# Shaping a minibinder against an ABM domain-containing protein

Our target is an ABM domain-containing protein from the bdelloid rotifers, Bdelloidea, and the sequence we use may be just one domain of it.

Here is the target: MSRSFIRCVVDIYVKPESIEKVRAILLKIVEDSRTEDGCVEYHLFENISDKFQFTFIEIWESEDAFEDHLQSDHIRQASVDVNGDLSKTPDIKRYKYVQVTSRKKNLSKISRFCTLI

And here is the starting design, a minibinder of 71 residues in three helices: SEDELVEELFREAVREVTRAIEEEGPDDDEEMLETGYFAMREKAKESGYPPSVKKAAVRRMKQALAEVLAQ

The predicted pose of the binder on its target:
Amino acid sequence: MSRSFIRCVVDIYVKPESIEKVRAILLKIVEDSRTEDGCVEYHLFENISDKFQFTFIEIWESEDAFEDHLQSDHIRQASVDVNGDLSKTPDIKRYKYVQVTSRKKNLSKISRFCTLI
Amino acid sequence: SEDELVEELFREAVREVTRAIEEEGPDDDEEMLETGYFAMREKAKESGYPPSVKKAAVRRMKQALAEVLAQ
């Protein structure tokens, strides 16, 4: 296979008075995004050291799939719904996987996967 | 039934992934995830089955990959 995933990390910074409202909106984003074509994984995390910062960590089948997600109606609506509730602009970073140049295959995971037949 | 079609696609995709692993395929968890995901997408696309079956088949593969990779 010549395709590769794209990992996206999106940091959301929430005003203290808006935390419960924004948290609910972010959880709905997770639910809706998981139904999108090309969404491999979509998770929401809270920063242990800053309870007003949330982070989405996502896997999309391609950069095009991520771009379609950003242009989706539910993301556009969520952006409107949180207007004025964020303490700064969300930070979006896109990553490709960096393979270790010298490693051994994990034979136990390979063996377990092969038993799925 | 749709369940039977989903399992048929899953078995075909697992056989494809198994061959890839044996032939210098994925070397780590990320490559295994990619290989399994795209193998299922390809088999589902080629099948011509209803969208509901194709979506369920992809979900089935994602669940299997998550289980295997959590070890």
């Amino acid at each position: 296979m010549s395709r590769s995933f794209i990992r996206c990390v999106v940091d959301i910074y929430v005003k203290p008075e808006s935390i419960e409202k924004v948290r609910a909106i972010l959880l709905k984003i997770v639910e809706d995004s998981r139904t999108e074509d090309g969404c491999v994984e979509y998770h929401l995390f809270e920063n242990i050291s800053d309870k007003f910062q949330f982070t989405f960590i996502e896997i999309w089948e391609s950069e095009d799939a991520f771009e379609d997600h950003l242009q989706s109606d539910h993301i556009r609506q969520a952006s409107v719904d949180v207007n004025g509730d964020l303490s700064k602009t969300p930070d979006i970073k896109r990553y490709k996987y960096v393979q270790v140049t010298s490693r051994k295959k994990n034979l136990s995971k390979i063996s377990r996967f092969c038993t799925l037949i | 039934s749709e369940d039977e079609l989903v399992e048929e696609l899953f078995r075909e995709a697992v056989r494809e992934v198994t061959r890839a692993i044996e032939e210098e395929g994925p070397d780590d968890d990320e490559e295994m995830l990619e290989t399994g995901y795209f193998a299922m997408r390809e088999k589902a696309k080629e099948s011509g089955y209803p969208p509901s079956v194709k979506k369920a088949a992809v979900r089935r593969m994602k669940q299997a990959l998550a289980e295997v990779l959590a070890q």

The site has two main parts. One is a surface of strands and loops, where the target's hydrophobic F5 and V40 lie among the charged R3, R7, D37, E41 and E61. The other is a helix near the target's C-terminus, which presents I110, F113, C114 and L116. The binder's second helix faces the strands and loops, its first faces the target helix, and its third reaches both.

All the structures and binding outcomes we discuss are computed rather than measured. Each trial makes substitutions in the best design so far, the incumbent, and is judged against it. Substitutions always refer to the binder.

## Trial 1: E67D+Q71W

We begin with E67D+Q71W, which is predicted to bind about as tightly as the starting design. At the end of helix 3, E67 has no steady partner, while D67 makes a backbone hydrogen bond with the target's R112. Q71 rests against that arginine, but the larger tryptophan only grazes it and target K109. A small gain may offset a small loss, and the starting design remains the incumbent.

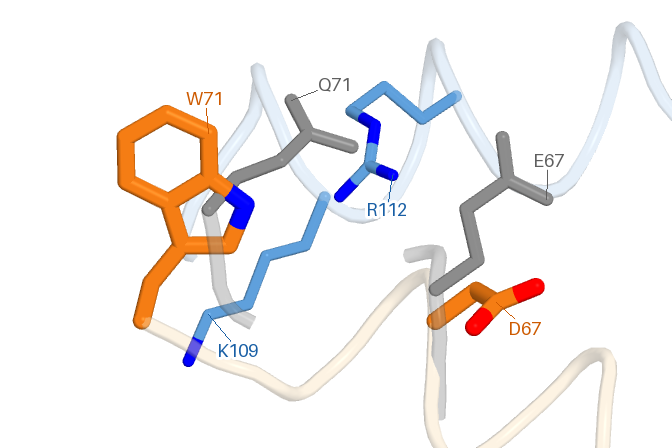
E67D+Q71W is shown near target K109 and R112, with old side chains in gray, new ones in orange and target residues in blue. Each close-up shows one of several predicted models, with close polar atoms joined by dashes; the discussion ignores those that don't recur across predictions.

## Trial 2: T18L

T18L leaves predicted binding essentially unchanged. In helix 1, threonine lies against the target's C114, and leucine reaches F113 as well. A hydrophobic side chain suits these neighbors, but the added contact brings no clear benefit, so we keep threonine.

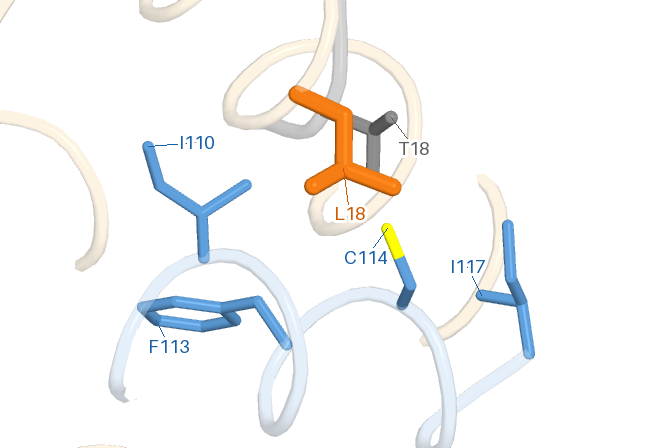
T18L is shown with target I110, F113, C114 and I117.

## Trial 3: Y37V+L65V

With Y37V+L65V, the design is predicted to bind more weakly. Y37, in helix 2, lies against the target's F5, V40 and E61 and hydrogen-bonds to E61. L65, in helix 3, touches target F113. Valine shortens both side chains and cannot replace the tyrosine's hydroxyl. The variant cannot be placed reliably on the target, so we can neither see its contacts nor divide the blame.

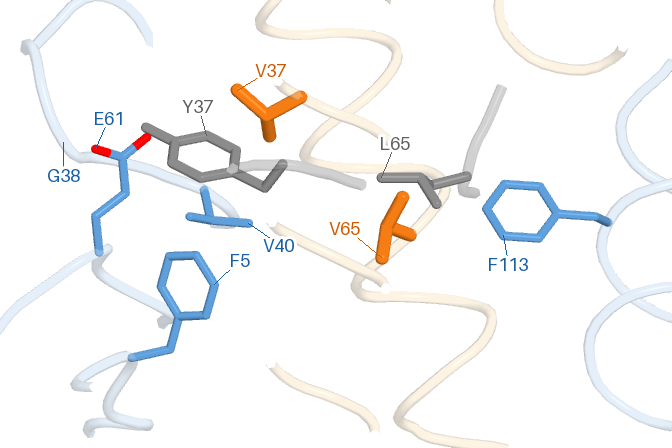
Y37V+L65V appears beside target F5, V40, E61 and F113.

## Trial 4: E24Q+Y37L

E24Q+Y37L is predicted to bind far more weakly. E24, in helix 1, only brushes the target's K105, so suspicion falls on position 37. Leucine is hydrophobic, but it has neither a flat ring for target F5 nor a hydroxyl for E61. That remains an inference, since two residues change and the modelled complex is again uncertain.

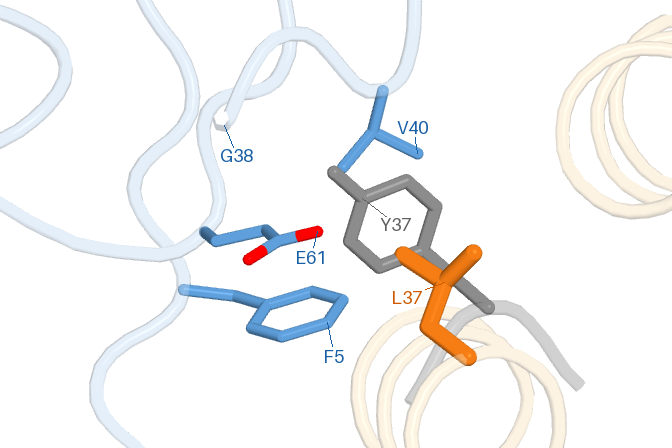
Y37L is drawn with target F5, G38, V40 and E61.

## Trial 5: E34Q+K62F

For E34Q+K62F, predicted binding is about level with the incumbent, which stays. Q34, in helix 2, preserves the glutamate's contacts with target S4 and F5, including a hydrogen bond to the F5 backbone. In helix 3, F62 gives up the lysine's hydrogen bond to the backbone of target C39, keeps V40, and adds E41 and I59. The binder shifts, gaining contact with the target helix while losing target Y97, and these changes may cancel.

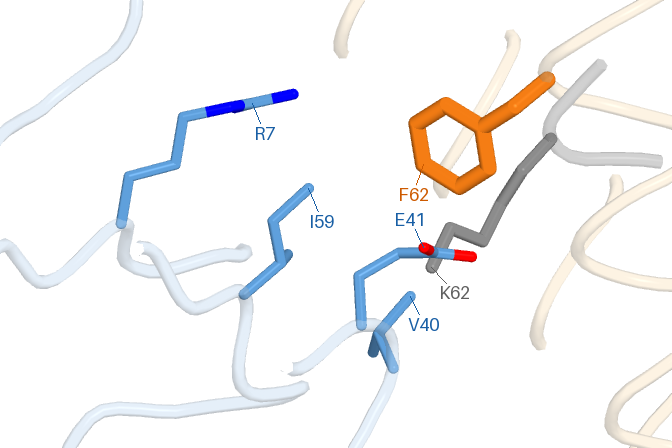
K62F is shown with target R7, V40, E41 and I59, with the old binder overlaid on the new pose.

## Trial 6: F38E+K43F

The pair F38E+K43F is predicted to bind far more weakly. Both sit in helix 2, where K43 has no lasting contact but F38 nestles against the target's R3, F5 and E61. Glutamate removes that ring and could put a negative charge beside E61. This is the likelier cause, though there is no dependable model of the new complex.

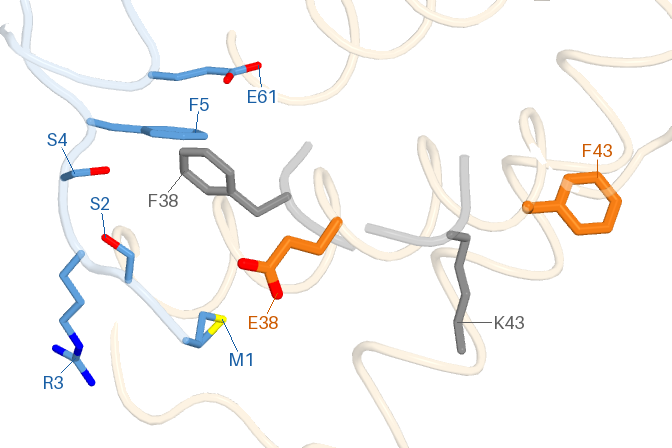
F38E+K43F appears with target M1 through F5 and E61.

## Trial 7: M32I+R41K

Next comes M32I+R41K, which is predicted to bind more tightly. In helix 2, M32 touches the target's F113, whereas I32 only skims K109. K41 keeps the arginine's salt bridges to target D37 and E61, so a positive charge still meets this acidic patch. The contacts do not explain the gain, and neither substitution can take sole credit. Both go into the new incumbent.

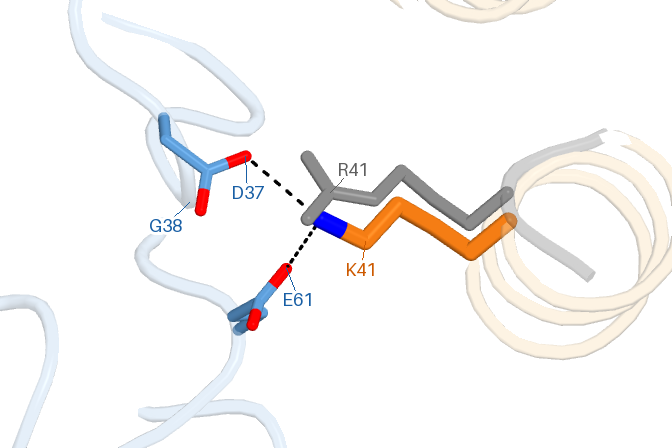
R41K is shown beside target D37, G38 and E61.

## Trial 8: L33R+K41R

L33R+K41R is predicted to bind more weakly. L33, in helix 2, covers the target's F5 and V40. Arginine keeps F5 and forms a salt bridge with E41, but loses V40 and comes close to the target's positive R7. Repulsion may outweigh the new bridge. Restoring R41 leaves its salt bridges intact, yet undoes part of the previous step and may also contribute.

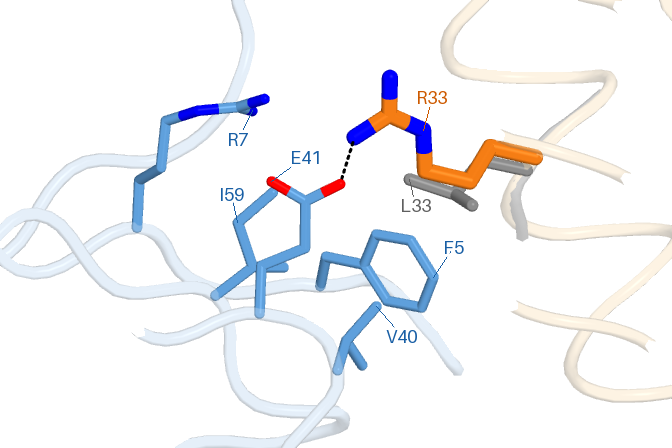
L33R is drawn among target F5, R7, V40, E41 and I59.

## Trial 9: E42D

The single substitution E42D is predicted to bind more tightly. E42, in helix 2, has no steady partner, while aspartate forms a salt bridge with the target's R3. The charge is the same, so the shorter side chain probably holds it in a better place. Elsewhere, binder E34 gains contact with target S4 and binder K55 with T35, while binder E31 loses its packing against Q99. We carry D42 forward.

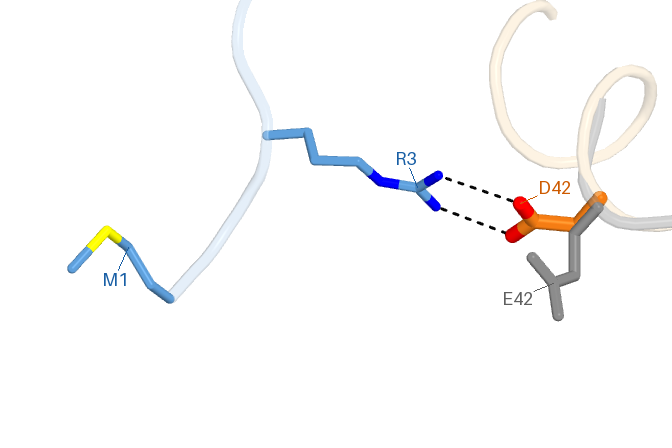
E42D is shown with target M1 and R3.

## Trial 10: E34Q+F38R

With E34Q+F38R, the design is predicted to bind far more weakly. Q34 retains the contacts with target S4 and F5. R38, however, loses the phenylalanine's packing against target R3, F5 and E61, and brings its own positive charge near R3. The binder shifts, losing its links to target Y97 and a salt bridge to K109. Lost packing and repulsion at position 38 plausibly act together.

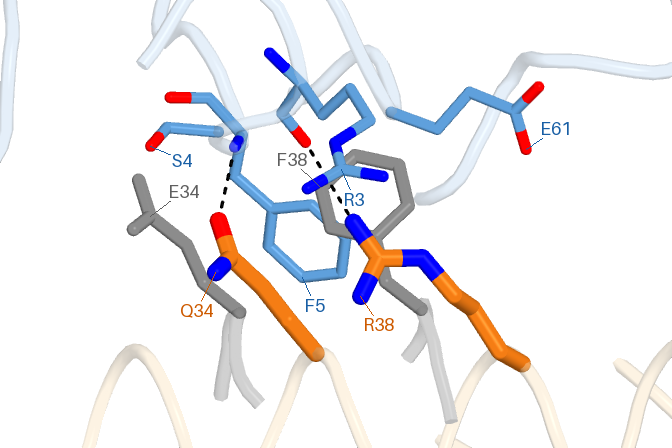
E34Q+F38R appears beside target R3, S4, F5 and E61.

## Trial 11: R11K+V17A

R11K+V17A, both in helix 1, is predicted to bind more weakly. R11 leans on the target's I117, while lysine finds no stable contact. A17 still touches target F113, with less surface than valine offers. As the binder moves, its F10 leaves target L116 and its V14 leaves F113. The smaller side chains may loosen the fit along the target helix, despite new contacts with K109 and I110.

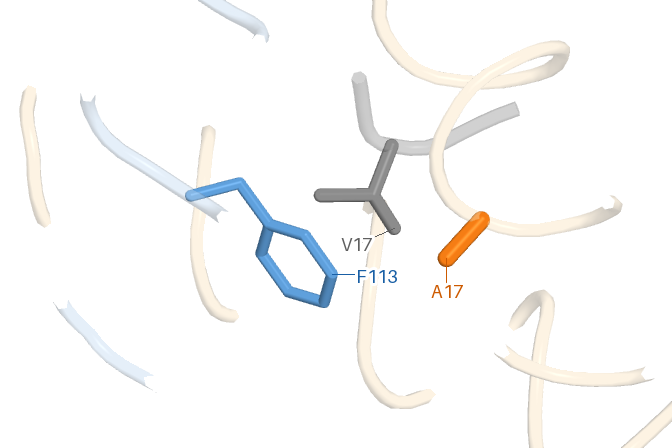
V17A is drawn next to target F113.

## Trial 12: F38R+K41R

F38R+K41R is predicted to bind far more weakly. We have no trustworthy placement for this variant, but earlier designs show that R41 can pair with target D37 and E61, as lysine does. The stronger suspect is therefore the loss of the ring against target R3, F5 and E61. Every variant with a charge at position 38, of either sign, has suffered a large predicted loss.

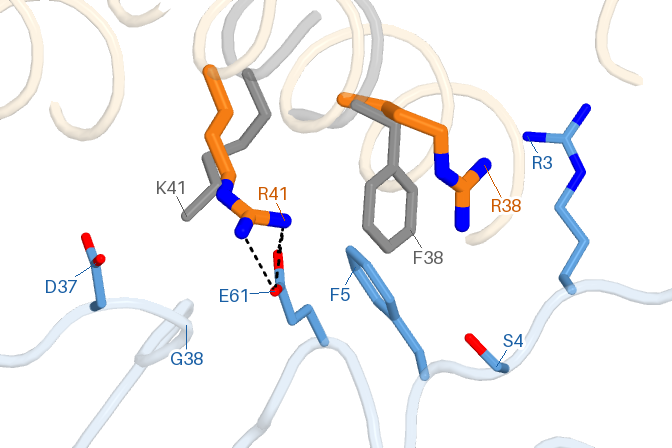
F38R+K41R is shown with target R3, F5, D37 and E61.

## Trial 13: E34Q

On its own, E34Q is predicted to bind more weakly. Glutamine keeps the contacts with target S4 and F5 and the backbone hydrogen bond, so nothing local explains the result. Farther away, binder D27 loses its salt bridge to target R103, and binder K55 loses its hold on T35. The drop is smaller than in trial 10, which points to F38R as the added cost there.

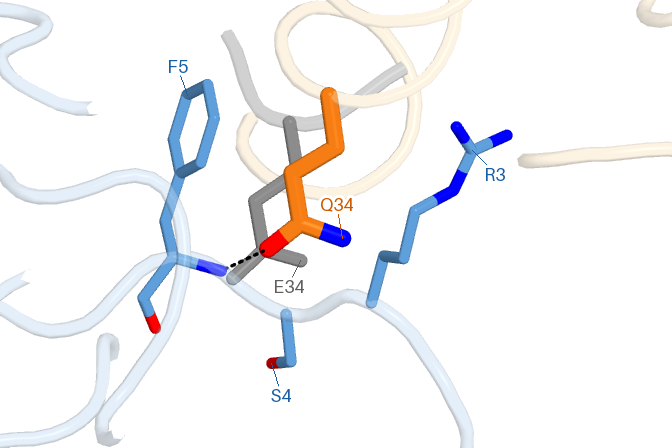
E34Q appears with target R3, S4 and F5.

## Trial 14: D28Y+L69Y

The design carrying D28Y+L69Y is predicted to bind far more weakly. D28, in the loop before helix 2, touches and hydrogen-bonds to the target's Y97; tyrosine loses this and merely grazes Q99. In helix 3, L69 contacts target K109, while Y69 lies against E41 and I59 instead. The binder shifts and sheds salt bridges to target R103 and K109. Either bulky ring could be displacing these polar contacts.

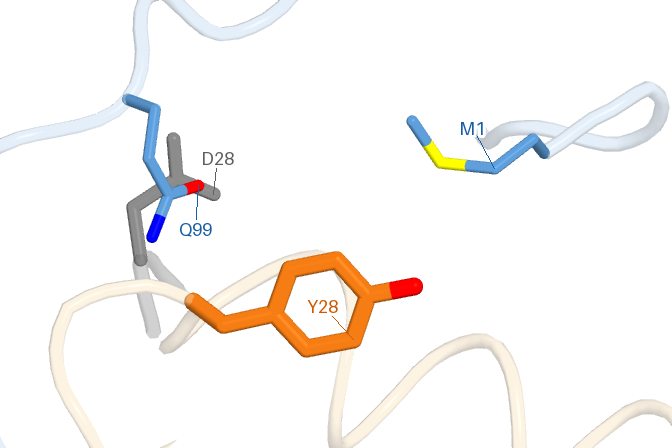
D28Y is shown with target M1 and Q99, with the old binder superimposed on the new pose.

## Trial 15: L33Y+Y37T

L33Y+Y37T is predicted to bind more weakly. Y33 keeps contact with the target's F5 and adds a hydrogen bond to E41. T37 also touches F5, but no longer reaches V40 or E61. The binder moves, and its K41 loses the salt bridge to target D37. A tyrosine one helical turn away apparently cannot stand in for the one at position 37.

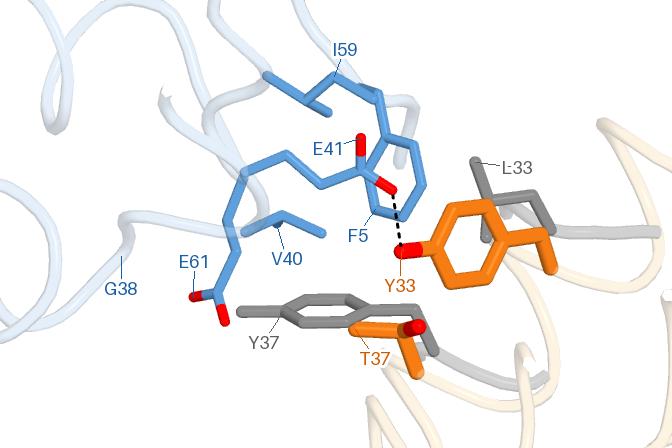
L33Y+Y37T is drawn with target F5, V40, E41, I59 and E61.

## Trial 16: R15Y+R60K

With R15Y+R60K, the binder is predicted to bind more weakly. R15, in helix 1, lightly touches the target's I117, and tyrosine loses that touch. In helix 3, K60 just reaches I117, where R60 has no steady contact. These small changes explain little. The cost may come from an accompanying shift, which separates binder F10, R11 and V14 from target L116, I117 and F113, respectively.

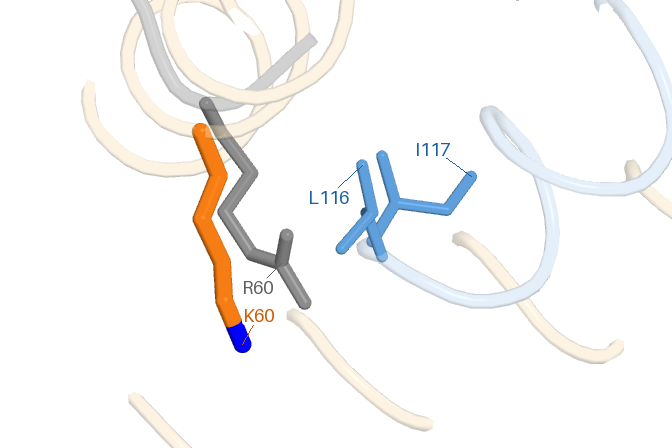
R60K appears near target L116 and I117.

## Trial 17: E34Q+P51L

E34Q+P51L is predicted to bind more tightly. Q34 again keeps its contacts with target S4 and F5. In helix 3, P51 has no steady partner, whereas leucine settles against the target's D37. Binder V14 gains contact with target C114, although salt bridges from binder D27, D29 and K41 to R103, K109 and D37 are lost.

Since E34Q alone fares worse against this same incumbent, the credit goes to P51L, at least alongside Q34. Leucine adds packing surface, and replacing proline may also let the helix sit differently. Both substitutions are carried forward.

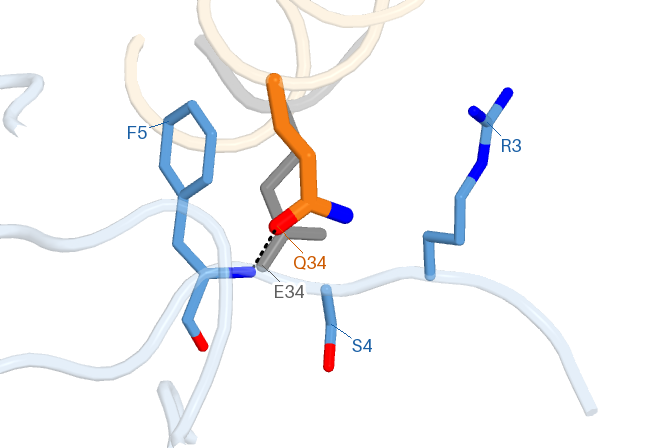
E34Q is shown beside target R3, S4 and F5.

## Trial 18: K62F

K62F by itself is predicted to bind more weakly. In this incumbent, lysine hydrogen-bonds to the backbone of target V40 and lies along E41. Phenylalanine touches target F5, V40, E41 and I59, but its ring cannot make that bond. The binder shifts, and its F10, V17 and D28 lose contacts with target L116, F113 and Y97. As in trial 5, broader local packing seems to come at a price elsewhere, though there, in a different background, the exchange comes out even.

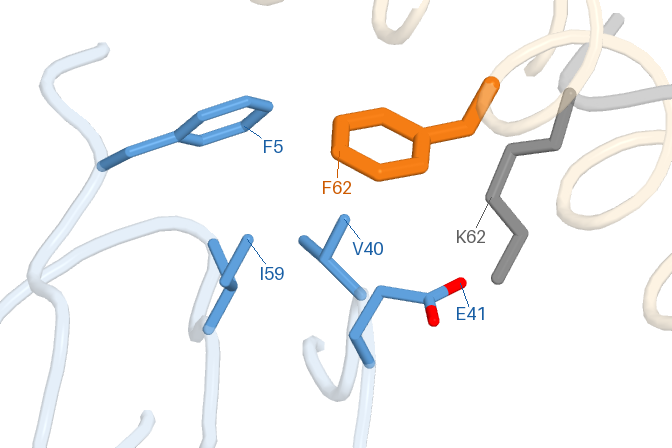
K62F is drawn among target F5, V40, E41 and I59.

## The resulting design and what the target favors

The best design overall is the incumbent from trial 17. It carries M32I+E34Q+R41K+E42D+P51L and is predicted to bind far more tightly than the start, with a confidently modelled interface.

Its sequence is: SEDELVEELFREAVREVTRAIEEEGPDDDEEILQTGYFAMKDKAKESGYPLSVKKAAVRRMKQALAEVLAQ

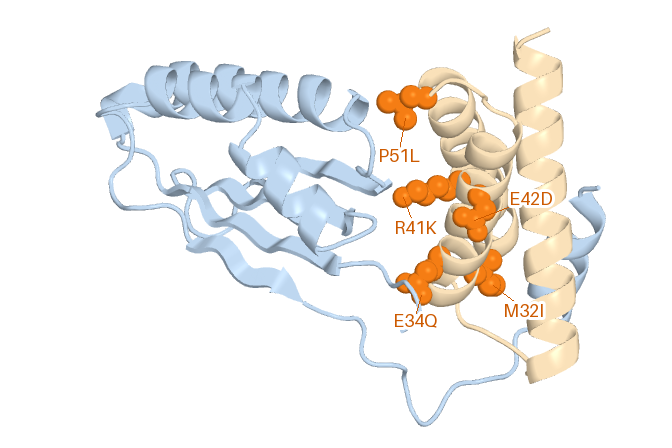
The whole final complex is shown with the target in pale blue, the binder in pale orange and the side chains that differ from the start as orange spheres.

So what does this target want? The predictions favor an aromatic center on binder helix 2, with Y37 and F38 against target F5 and E61, and the tyrosine hydrogen-bonding to E61. Every variant replacing either ring fares worse, though each also carries a second substitution. Around that center, they favor well-placed complementary charges: aspartate at binder position 42 for target R3, and lysine at 41, introduced together with I32, for target E61.

On helix 3, the predictions favor leucine at 51 against target D37 and a lysine at 62 that can reach the target's backbone. They also favor keeping the binder's hydrophobic F10, V14, V17 and L65 against the target helix around F113 and L116, and the small, polar D28 beside target Y97. Q34 is present in the best design, but shows no benefit of its own.

The predictions argue against smaller, nonaromatic side chains at binder position 37 and a charge at 38, and more tentatively against arginine at 33 and bulky rings at 28 and 69. Be wary, too, of extra local contact that pulls the binder away from its other partners.